The target was an IS200/IS605 family transposase from bacteria.

Target sequence: MKNDFVLKGRSVSDLKVHLVLTTKYRRKAFTGEMLRRLHVILEELLVKWDCKLVEFNGEEDHIHCLFQYHPDLELSKLINNLKSVSSRKLRQEFSEHLAEIYWKDVFWNGSYFVASCGGVTISTLRKYIENQNSPEE

Starting nanobody, numbered sequentially along the chain: QWQLVESGGGLVQAGGSLRLSCTASGFTFSDHVMGWYRQTAGNEREWVAFILDEGIPIYADSVKGRFTISRDNAKNTVYLQMNSLKPEDTAVYYCATFRRGGAGVIAYWGQGTPVTVSS

The predicted pose of the binder on its target:
């Protein structure tokens, strides 16, 4: 069996990605309940993209996950979907708590860190995106 | 010329501690994400820890609570404090950095420093 590919509907791949998302302004927004809920949200979302969540860890102002992905995926589109859906669900479900921390409908920083840990390594997108999409202040 | 030089490896008994260091030169250290990987014979290198340029540490589940990554930007050095060592932690430990603008490529590896944990 060739080990260079992830077959759709099956995971035979060594393709894994580290993703670190930080809260907007690095506020200490996460409670333990929010992290447990976010773990479920991300796991369910990744399944819909034919991916598999391998590790999930969180602190008060960031999360790290490791997931298997398919080489046919556009990784930035996947990550944007994870951020958008999780932000919406957490803001809906924990609105009272988050209203004490944010006065706008925000949750994640725009930038994120992503790197591959398999045979393909993905560069640090956080700094690249900030340099390409935001003017220097 | 970019360089990463690891040190601090050696032989230690299970339950013991080691501190690895990696000194960098040839690039602006404070702008880089630094990481530690390890490799046992016959296996691919596996991730151990990253530290982001702003200092956020990220750990593999197998080492969380036992290992601590840190950086000293004034000394261009990243550290890995390894506590409560187990025989399965035996590996060659590599320091790594990521280049801006690359498509997920680790920009540079060190030579590695061997760690042996005896039972």

All structures and outcomes here were computed rather than measured, and real binding may differ.

## Variant 1

L52T/G102T changed the binder's CDR2 Leu52, which lay against target Phe113, and CDR3 Gly102, which had no stable contact. Against the target, the pair made for a worse predicted binder than the start. No reliable pose emerged to explain why, and the start remained the working design.

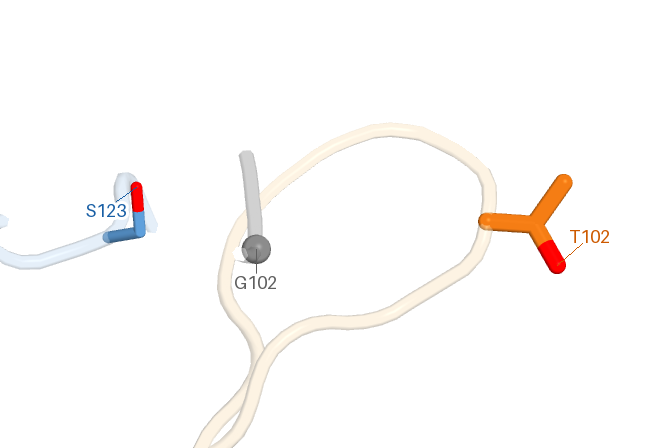
G102T overlaid on the earlier pose near target Ser123, with the old residue gray, the new one orange and target residues blue. The close-ups each come from a single predicted structure, whose polar contacts are dashed; a bond that most other predictions lack is treated as absent in the text.

## Variant 2

I56L/A107D altered CDR2 Ile56, which rested on target Arg26 and His62, and CDR3 Ala107, which had no steady partner. With these mutations, predicted affinity rose, and the variant became the working design.

Leu56 kept the same partners, while Asp107 grazed target Thr121. The pose shifted: binder Tyr37 hydrogen-bonded to target His18, binder Glu44 paired with target Lys16, and binder Ile58 reached target His62. This resettling may explain the gain, though neither mutation was tested alone.

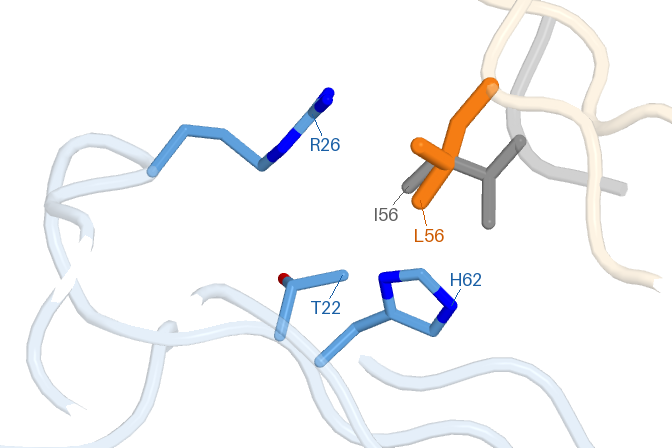
I56L beside target Thr22, Arg26 and His62.

## Variant 3

E54D/A103G shortened CDR2 Glu54 and CDR3 Ala103, neither in steady contact with the target. Versus the working design, this was probably an equally good binder, and it was not kept.

Asp54 formed a salt bridge with target Arg26, while Gly103 stayed free. As the pose moved, salt bridges to target Lys16 and Glu59 disappeared, so gains and losses may have cancelled.

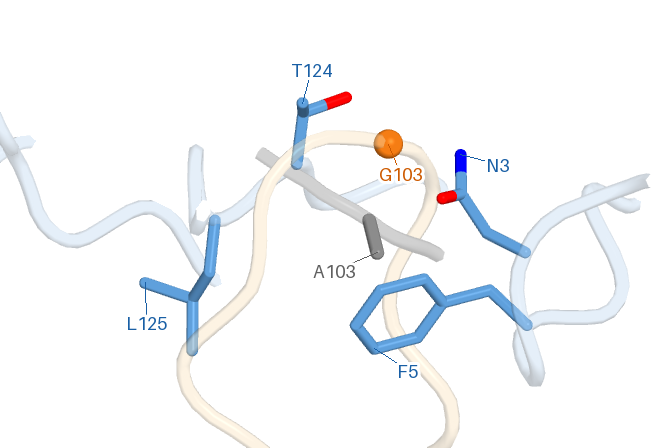
A103G near target Asn3, Phe5, Thr124 and Leu125.

## Variant 4

In P57N/I58S/V105Y, CDR2 Pro57 had brushed target His62, and binder Ile58 had packed against target Val20, His62 and His64. CDR3 Val105 had skimmed target Ser116 and Ile122. The mutations made for a worse binder in the prediction and were dropped.

Asn57 made a backbone hydrogen bond to target His62, Ser58 hydrogen-bonded to target His64, and Tyr105 met target Ala115. These additions perhaps failed to repay the loss of isoleucine's hydrophobic bulk.

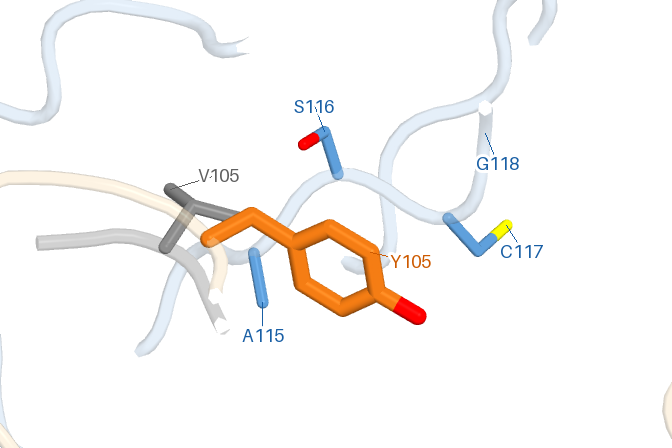
V105Y near target Ala115, Ser116, Cys117 and Gly118.

## Variant 5

L52F enlarged the CDR2 leucine touching target Phe113. With it in the binder, computed affinity fell sharply, so Leu52 stayed. The complex could not be placed confidently. A rigid aromatic ring may fit poorly here, but no contacts were available to confirm that.

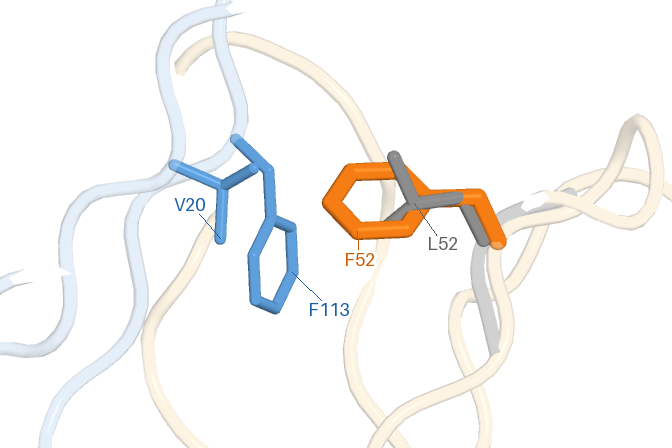
L52F overlaid on the earlier pose beside target Val20 and Phe113.

## Variant 6

E54D/R100Q/G101V changed binder Glu54 and Gly101, both without stable partners, and CDR3 Arg100, which lightly touched target Ser111, Tyr112 and Phe113. This variant was predicted to bind more strongly than the working design, and replaced it.

Asp54 paired with target Arg26. Gln100 hydrogen-bonded to target Tyr112 and packed against it and Val114, while Val101 found no partner. In the shifted pose, binder Tyr37 traded target His18 for the backbone of target Ser116, and binder Phe50 and Leu52 reached target Ala115 and Val20, respectively. A neutral amide plausibly suited this uncharged patch better than arginine, though the credit could not be divided.

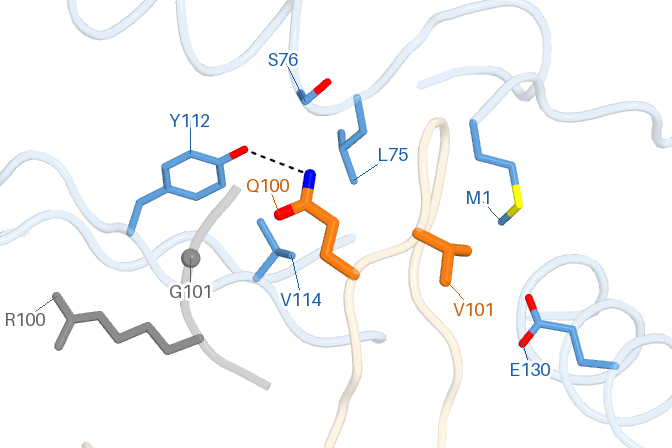
R100Q/G101V near target Leu75, Ser76, Tyr112 and Val114.

## Variant 7

G26L/D54E replaced CDR1 Gly26, which made no steady contact, and binder Asp54, the partner of target Arg26. The pair made for a much worse modelled binder and was discarded. Without a dependable pose, the effect of losing a flexible glycine could not be separated from that of lengthening the acid.

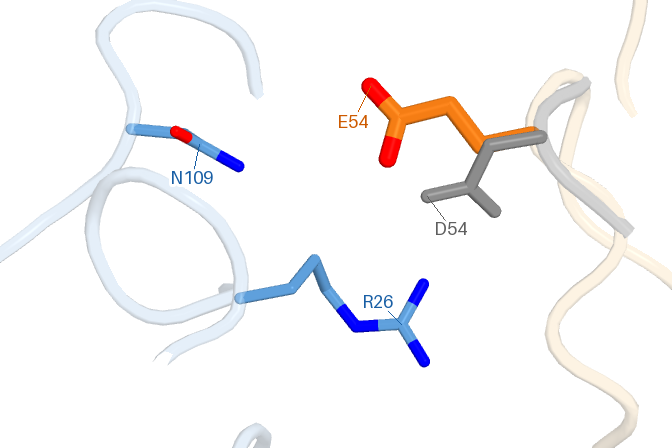
D54E overlaid on the earlier pose near target Arg26 and Asn109.

## Variant 8

D54E/A103G/D107A altered binder Asp54, paired with target Arg26; binder Ala103, loosely touching the region around target Leu75; and binder Asp107, now hydrogen-bonded to target Ser116. Expected affinity fell steeply, and the working design stood.

The binder adopted a different pose. Glu54 still paired with target Arg26, Gly103 had no stable contact, and Ala107 only grazed target Asn3. Losing the Ser116 bond was a plausible cause, since alanine's side chain cannot hydrogen-bond.

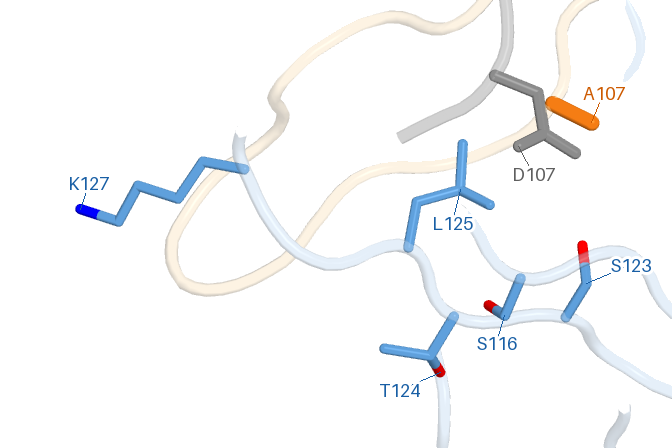
D107A with target Ser116, Ser123, Thr124, Leu125 and Lys127.

## Variant 9

F50H/L56Y/G104F changed CDR2 Phe50, seated on target His18, Phe113 and Ala115; binder Leu56, on target Arg26 and His62; and CDR3 Gly104, just reaching target Tyr69 and Leu75. Versus the working design, this was predicted to be far weaker and was set aside. No pose was trustworthy, so added polarity at position 50 and crowding by the new rings remained guesses.

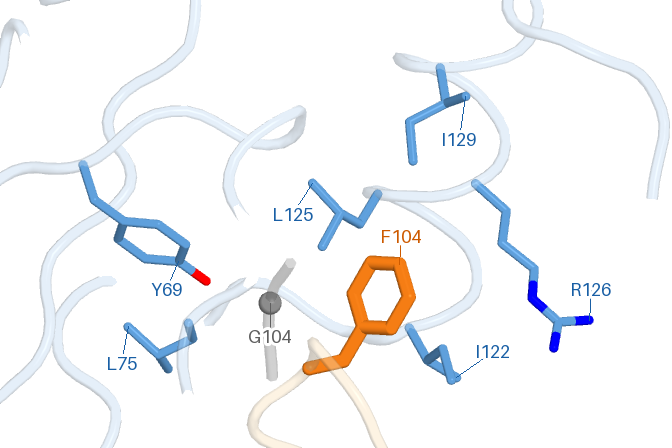
G104F with target Tyr69, Leu75, Ile122 and Arg126.

## Variant 10

Q100S/V105H/Y108L lay within CDR3. Gln100 had engaged target Tyr112 and Val114, binder Val105 had also touched Val114, and binder Tyr108 had no steady partner. The set made for a worse predicted binder and was not retained.

Ser100 merely brushed target Arg126, while His105 packed against that arginine and made a backbone hydrogen bond to target Thr121. Framework Arg45 and Trp109 left target Gly118. The new contacts apparently did not replace the hold on the target's Tyr112–Gly118 stretch.

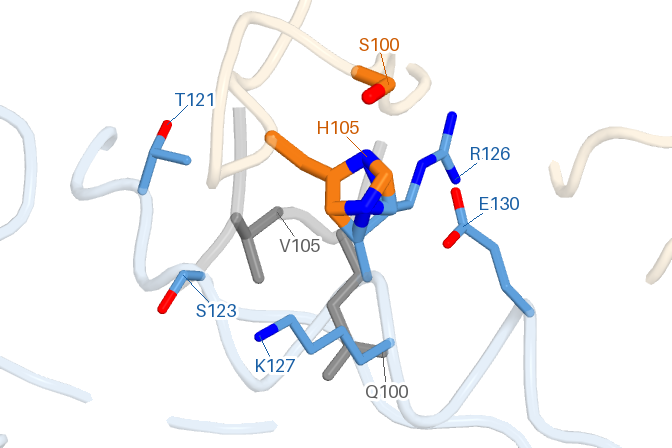
V105H/Q100S near target Thr121, Ser123 and Arg126.

## Variant 11

D107Y replaced the CDR3 aspartate hydrogen-bonded to target Ser116. When it went into the binder, predicted affinity dropped heavily, and Asp107 stayed.

Tyr107 bonded to the backbone of target Ser116 and lay against target Ile122. However, the pose shifted, binder Arg45, Leu52 and Ile58 lost packing contacts, and binder Asp61 approached the like-charged target Glu55. Accommodating the ring probably disturbed the wider interface.

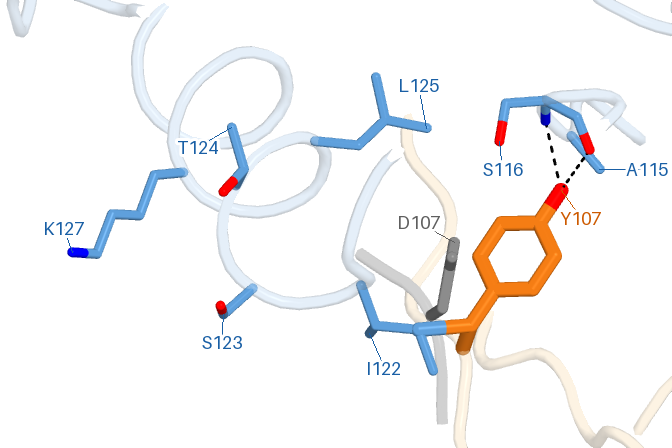
D107Y with target Ala115, Ser116 and Ile122.

## Variant 12

R99T/V105Y/Y108R changed binder Val105, which rested on target Val114, and the unengaged CDR3 residues Arg99 and Tyr108. Beside the working design, this was computed to be much the weaker binder and was dropped.

Thr99 and Tyr105 only skimmed the region around target Thr124, and Arg108 found no partner. Binder Gln100 lost its bond to target Tyr112, while binder Glu44 and Asp61 neared target Asp14 and Glu55. Lost contacts and charge repulsion may both have contributed.

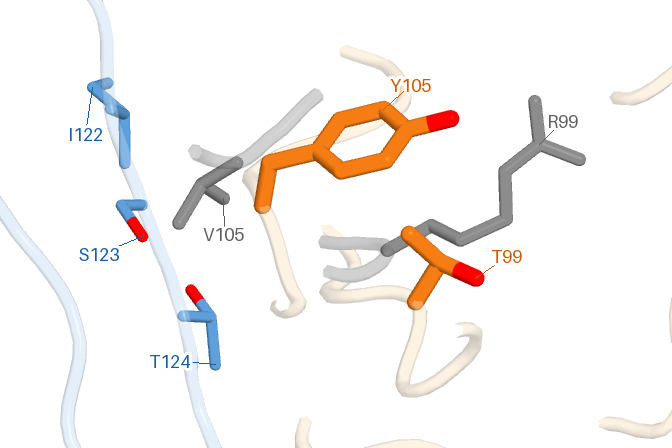
V105Y/R99T near target Ile122, Ser123 and Thr124.

## Variant 13

F50N/L56Y/G102R revisited binder Phe50, on target His18, Phe113 and Ala115, and binder Leu56, on target Arg26 and His62. CDR3 Gly102 had grazed target Glu74, Leu75 and Ser76. The combination made for a far worse predicted binder and was discarded. It gave no reliable pose. As in variant 9, losing Phe50 and Leu56 was a possible but unisolated cause.

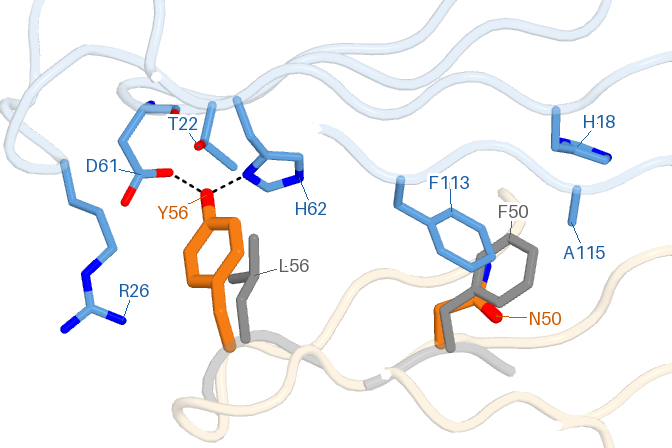
L56Y/F50N with target His18, Arg26, His62, Phe113 and Ala115.

## Variant 14

A103G alone removed the methyl group of a CDR3 residue that lightly touched target Tyr69, Leu73, Glu74, Leu75 and Arg126. Modelled affinity rose, and this became the working design.

Gly103 formed a backbone-to-backbone hydrogen bond with target Leu75. Glycine's small size and flexibility probably let the loop approach. That bond was absent in variants 3 and 8, suggesting that it depended on the surrounding sequence and pose.

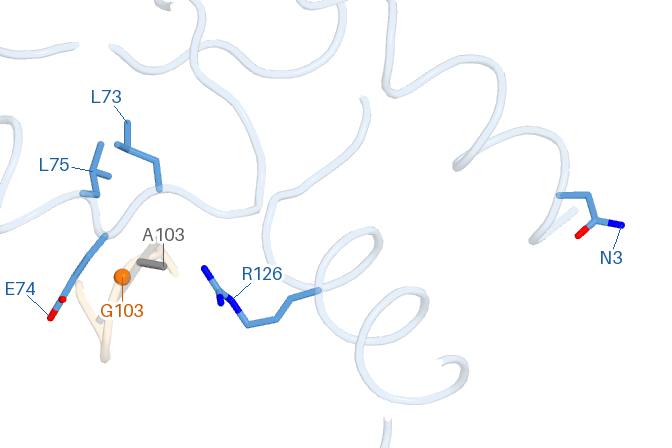
A103G beside target Leu73, Glu74, Leu75 and Arg126.

## Variant 15

L56I restored isoleucine where binder Leu56 lay against target Arg26 and His62. Versus the working design, it was the weaker binder by prediction, so Leu56 remained.

Ile56 kept target Arg26 but lost His62, and binder Tyr37 lost contact with target Cys117. Leucine branches farther from the backbone, which may help it span this site.

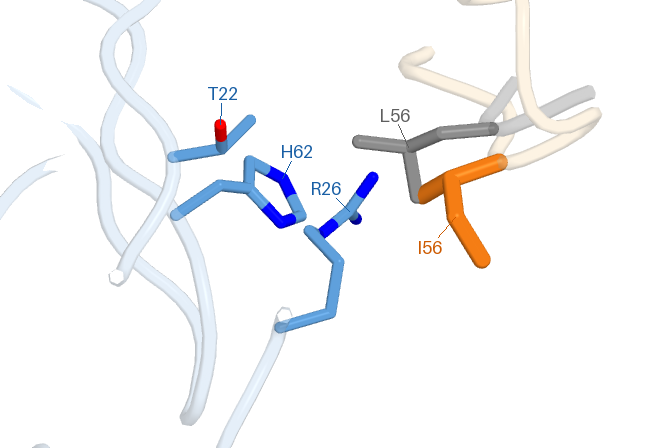
L56I beside target Thr22, Arg26 and His62.

## Variant 16

L56I/D107E combined the same mutation with a longer acid at binder Asp107, which bonded to target Ser116 and packed against target Thr121. The pair made for a much worse computed binder and was not kept.

Ile56 again lost target His62, while Glu107 kept a bond to target Ser116 but left Thr121. The loss exceeded that from L56I alone, suggesting that length mattered at position 107 even with charge preserved.

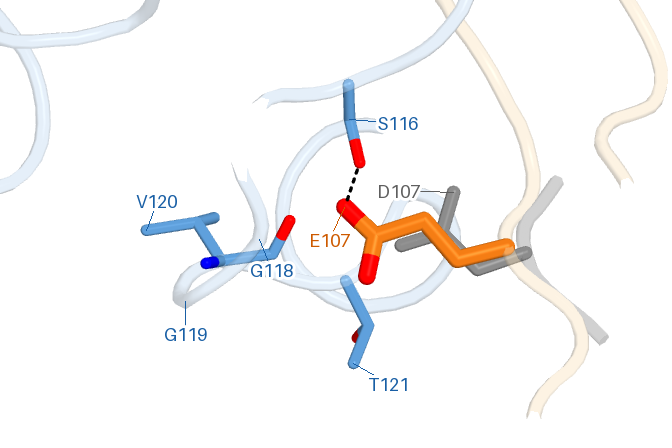
D107E with target Ser116, Gly118 and Thr121.

## Variant 17

F50L/D54Q/Q100S changed binder Phe50, on target His18 and Ala115; binder Asp54, paired with target Arg26; and binder Gln100, on target Tyr112 and Val114. Predicted affinity fell greatly, and the working design stood. No credible pose showed whether the lost ring, charge or reach mattered most.

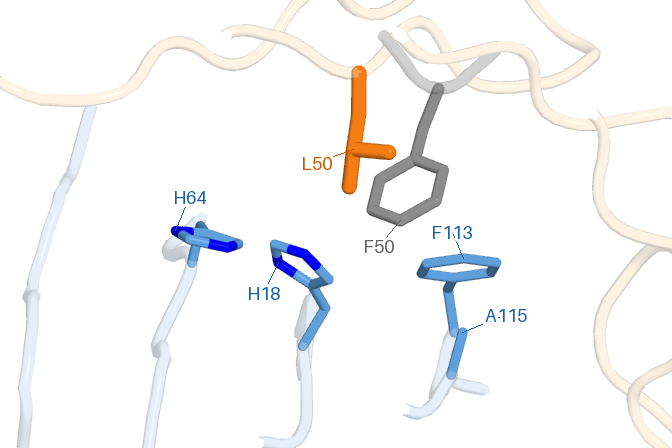
F50L with target His18, His64, Phe113 and Ala115.

## The resulting design

Variant 14 was the overall best, carrying E54D/I56L/R100Q/G101V/A103G/A107D. It was predicted to bind far better than the start, with moderate confidence in its interface.

Final sequence: QWQLVESGGGLVQAGGSLRLSCTASGFTFSDHVMGWYRQTAGNEREWVAFILDDGLPIYADSVKGRFTISRDNAKNTVYLQMNSLKPEDTAVYYCATFRQVGGGVIDYWGQGTPVTVSS

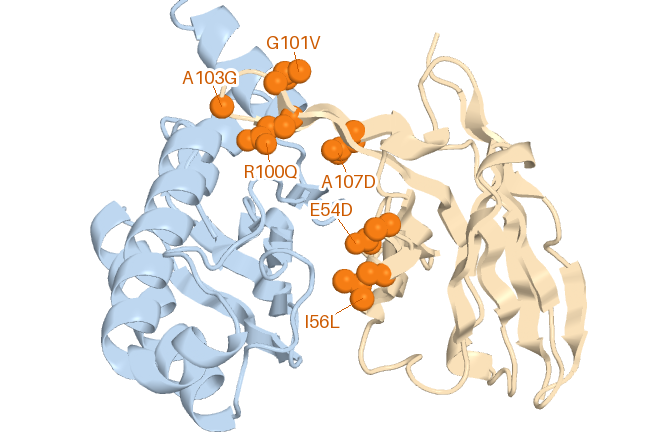
The final complex, with the target pale blue, the binder pale orange and side chains that differ from the start as orange spheres.

## What the predictions favored

The predictions favored a hydrophobic binder face, with Val33, Trp47, Phe50, Leu52, Ile58 and Phe98 covering the target strands around His18, Val20, His64, Phe113 and Ala115. Beside it, leucine at binder position 56 spanned target Arg26 and His62 better than isoleucine, and an aspartate at 54 complemented the arginine's charge. Framework Tyr37, Arg45 and Trp109 held target Ser116 through Gly118.

In CDR3, they favored a short acid at 107 for target Ser116 and Thr121, and glycine at 103 for the backbone of target Leu75. Glutamine at 100 and compact valine at 105 suited the target's Tyr112–Val114 patch, although that evidence came only from combined mutations.

The changes to avoid, by these predictions, were phenylalanine at 52, isoleucine at 56, and tyrosine or glutamate at 107. Combinations replacing binder Phe50, Ile58 or Val105 also fared poorly, and a new local hydrogen bond often failed to compensate for lost packing.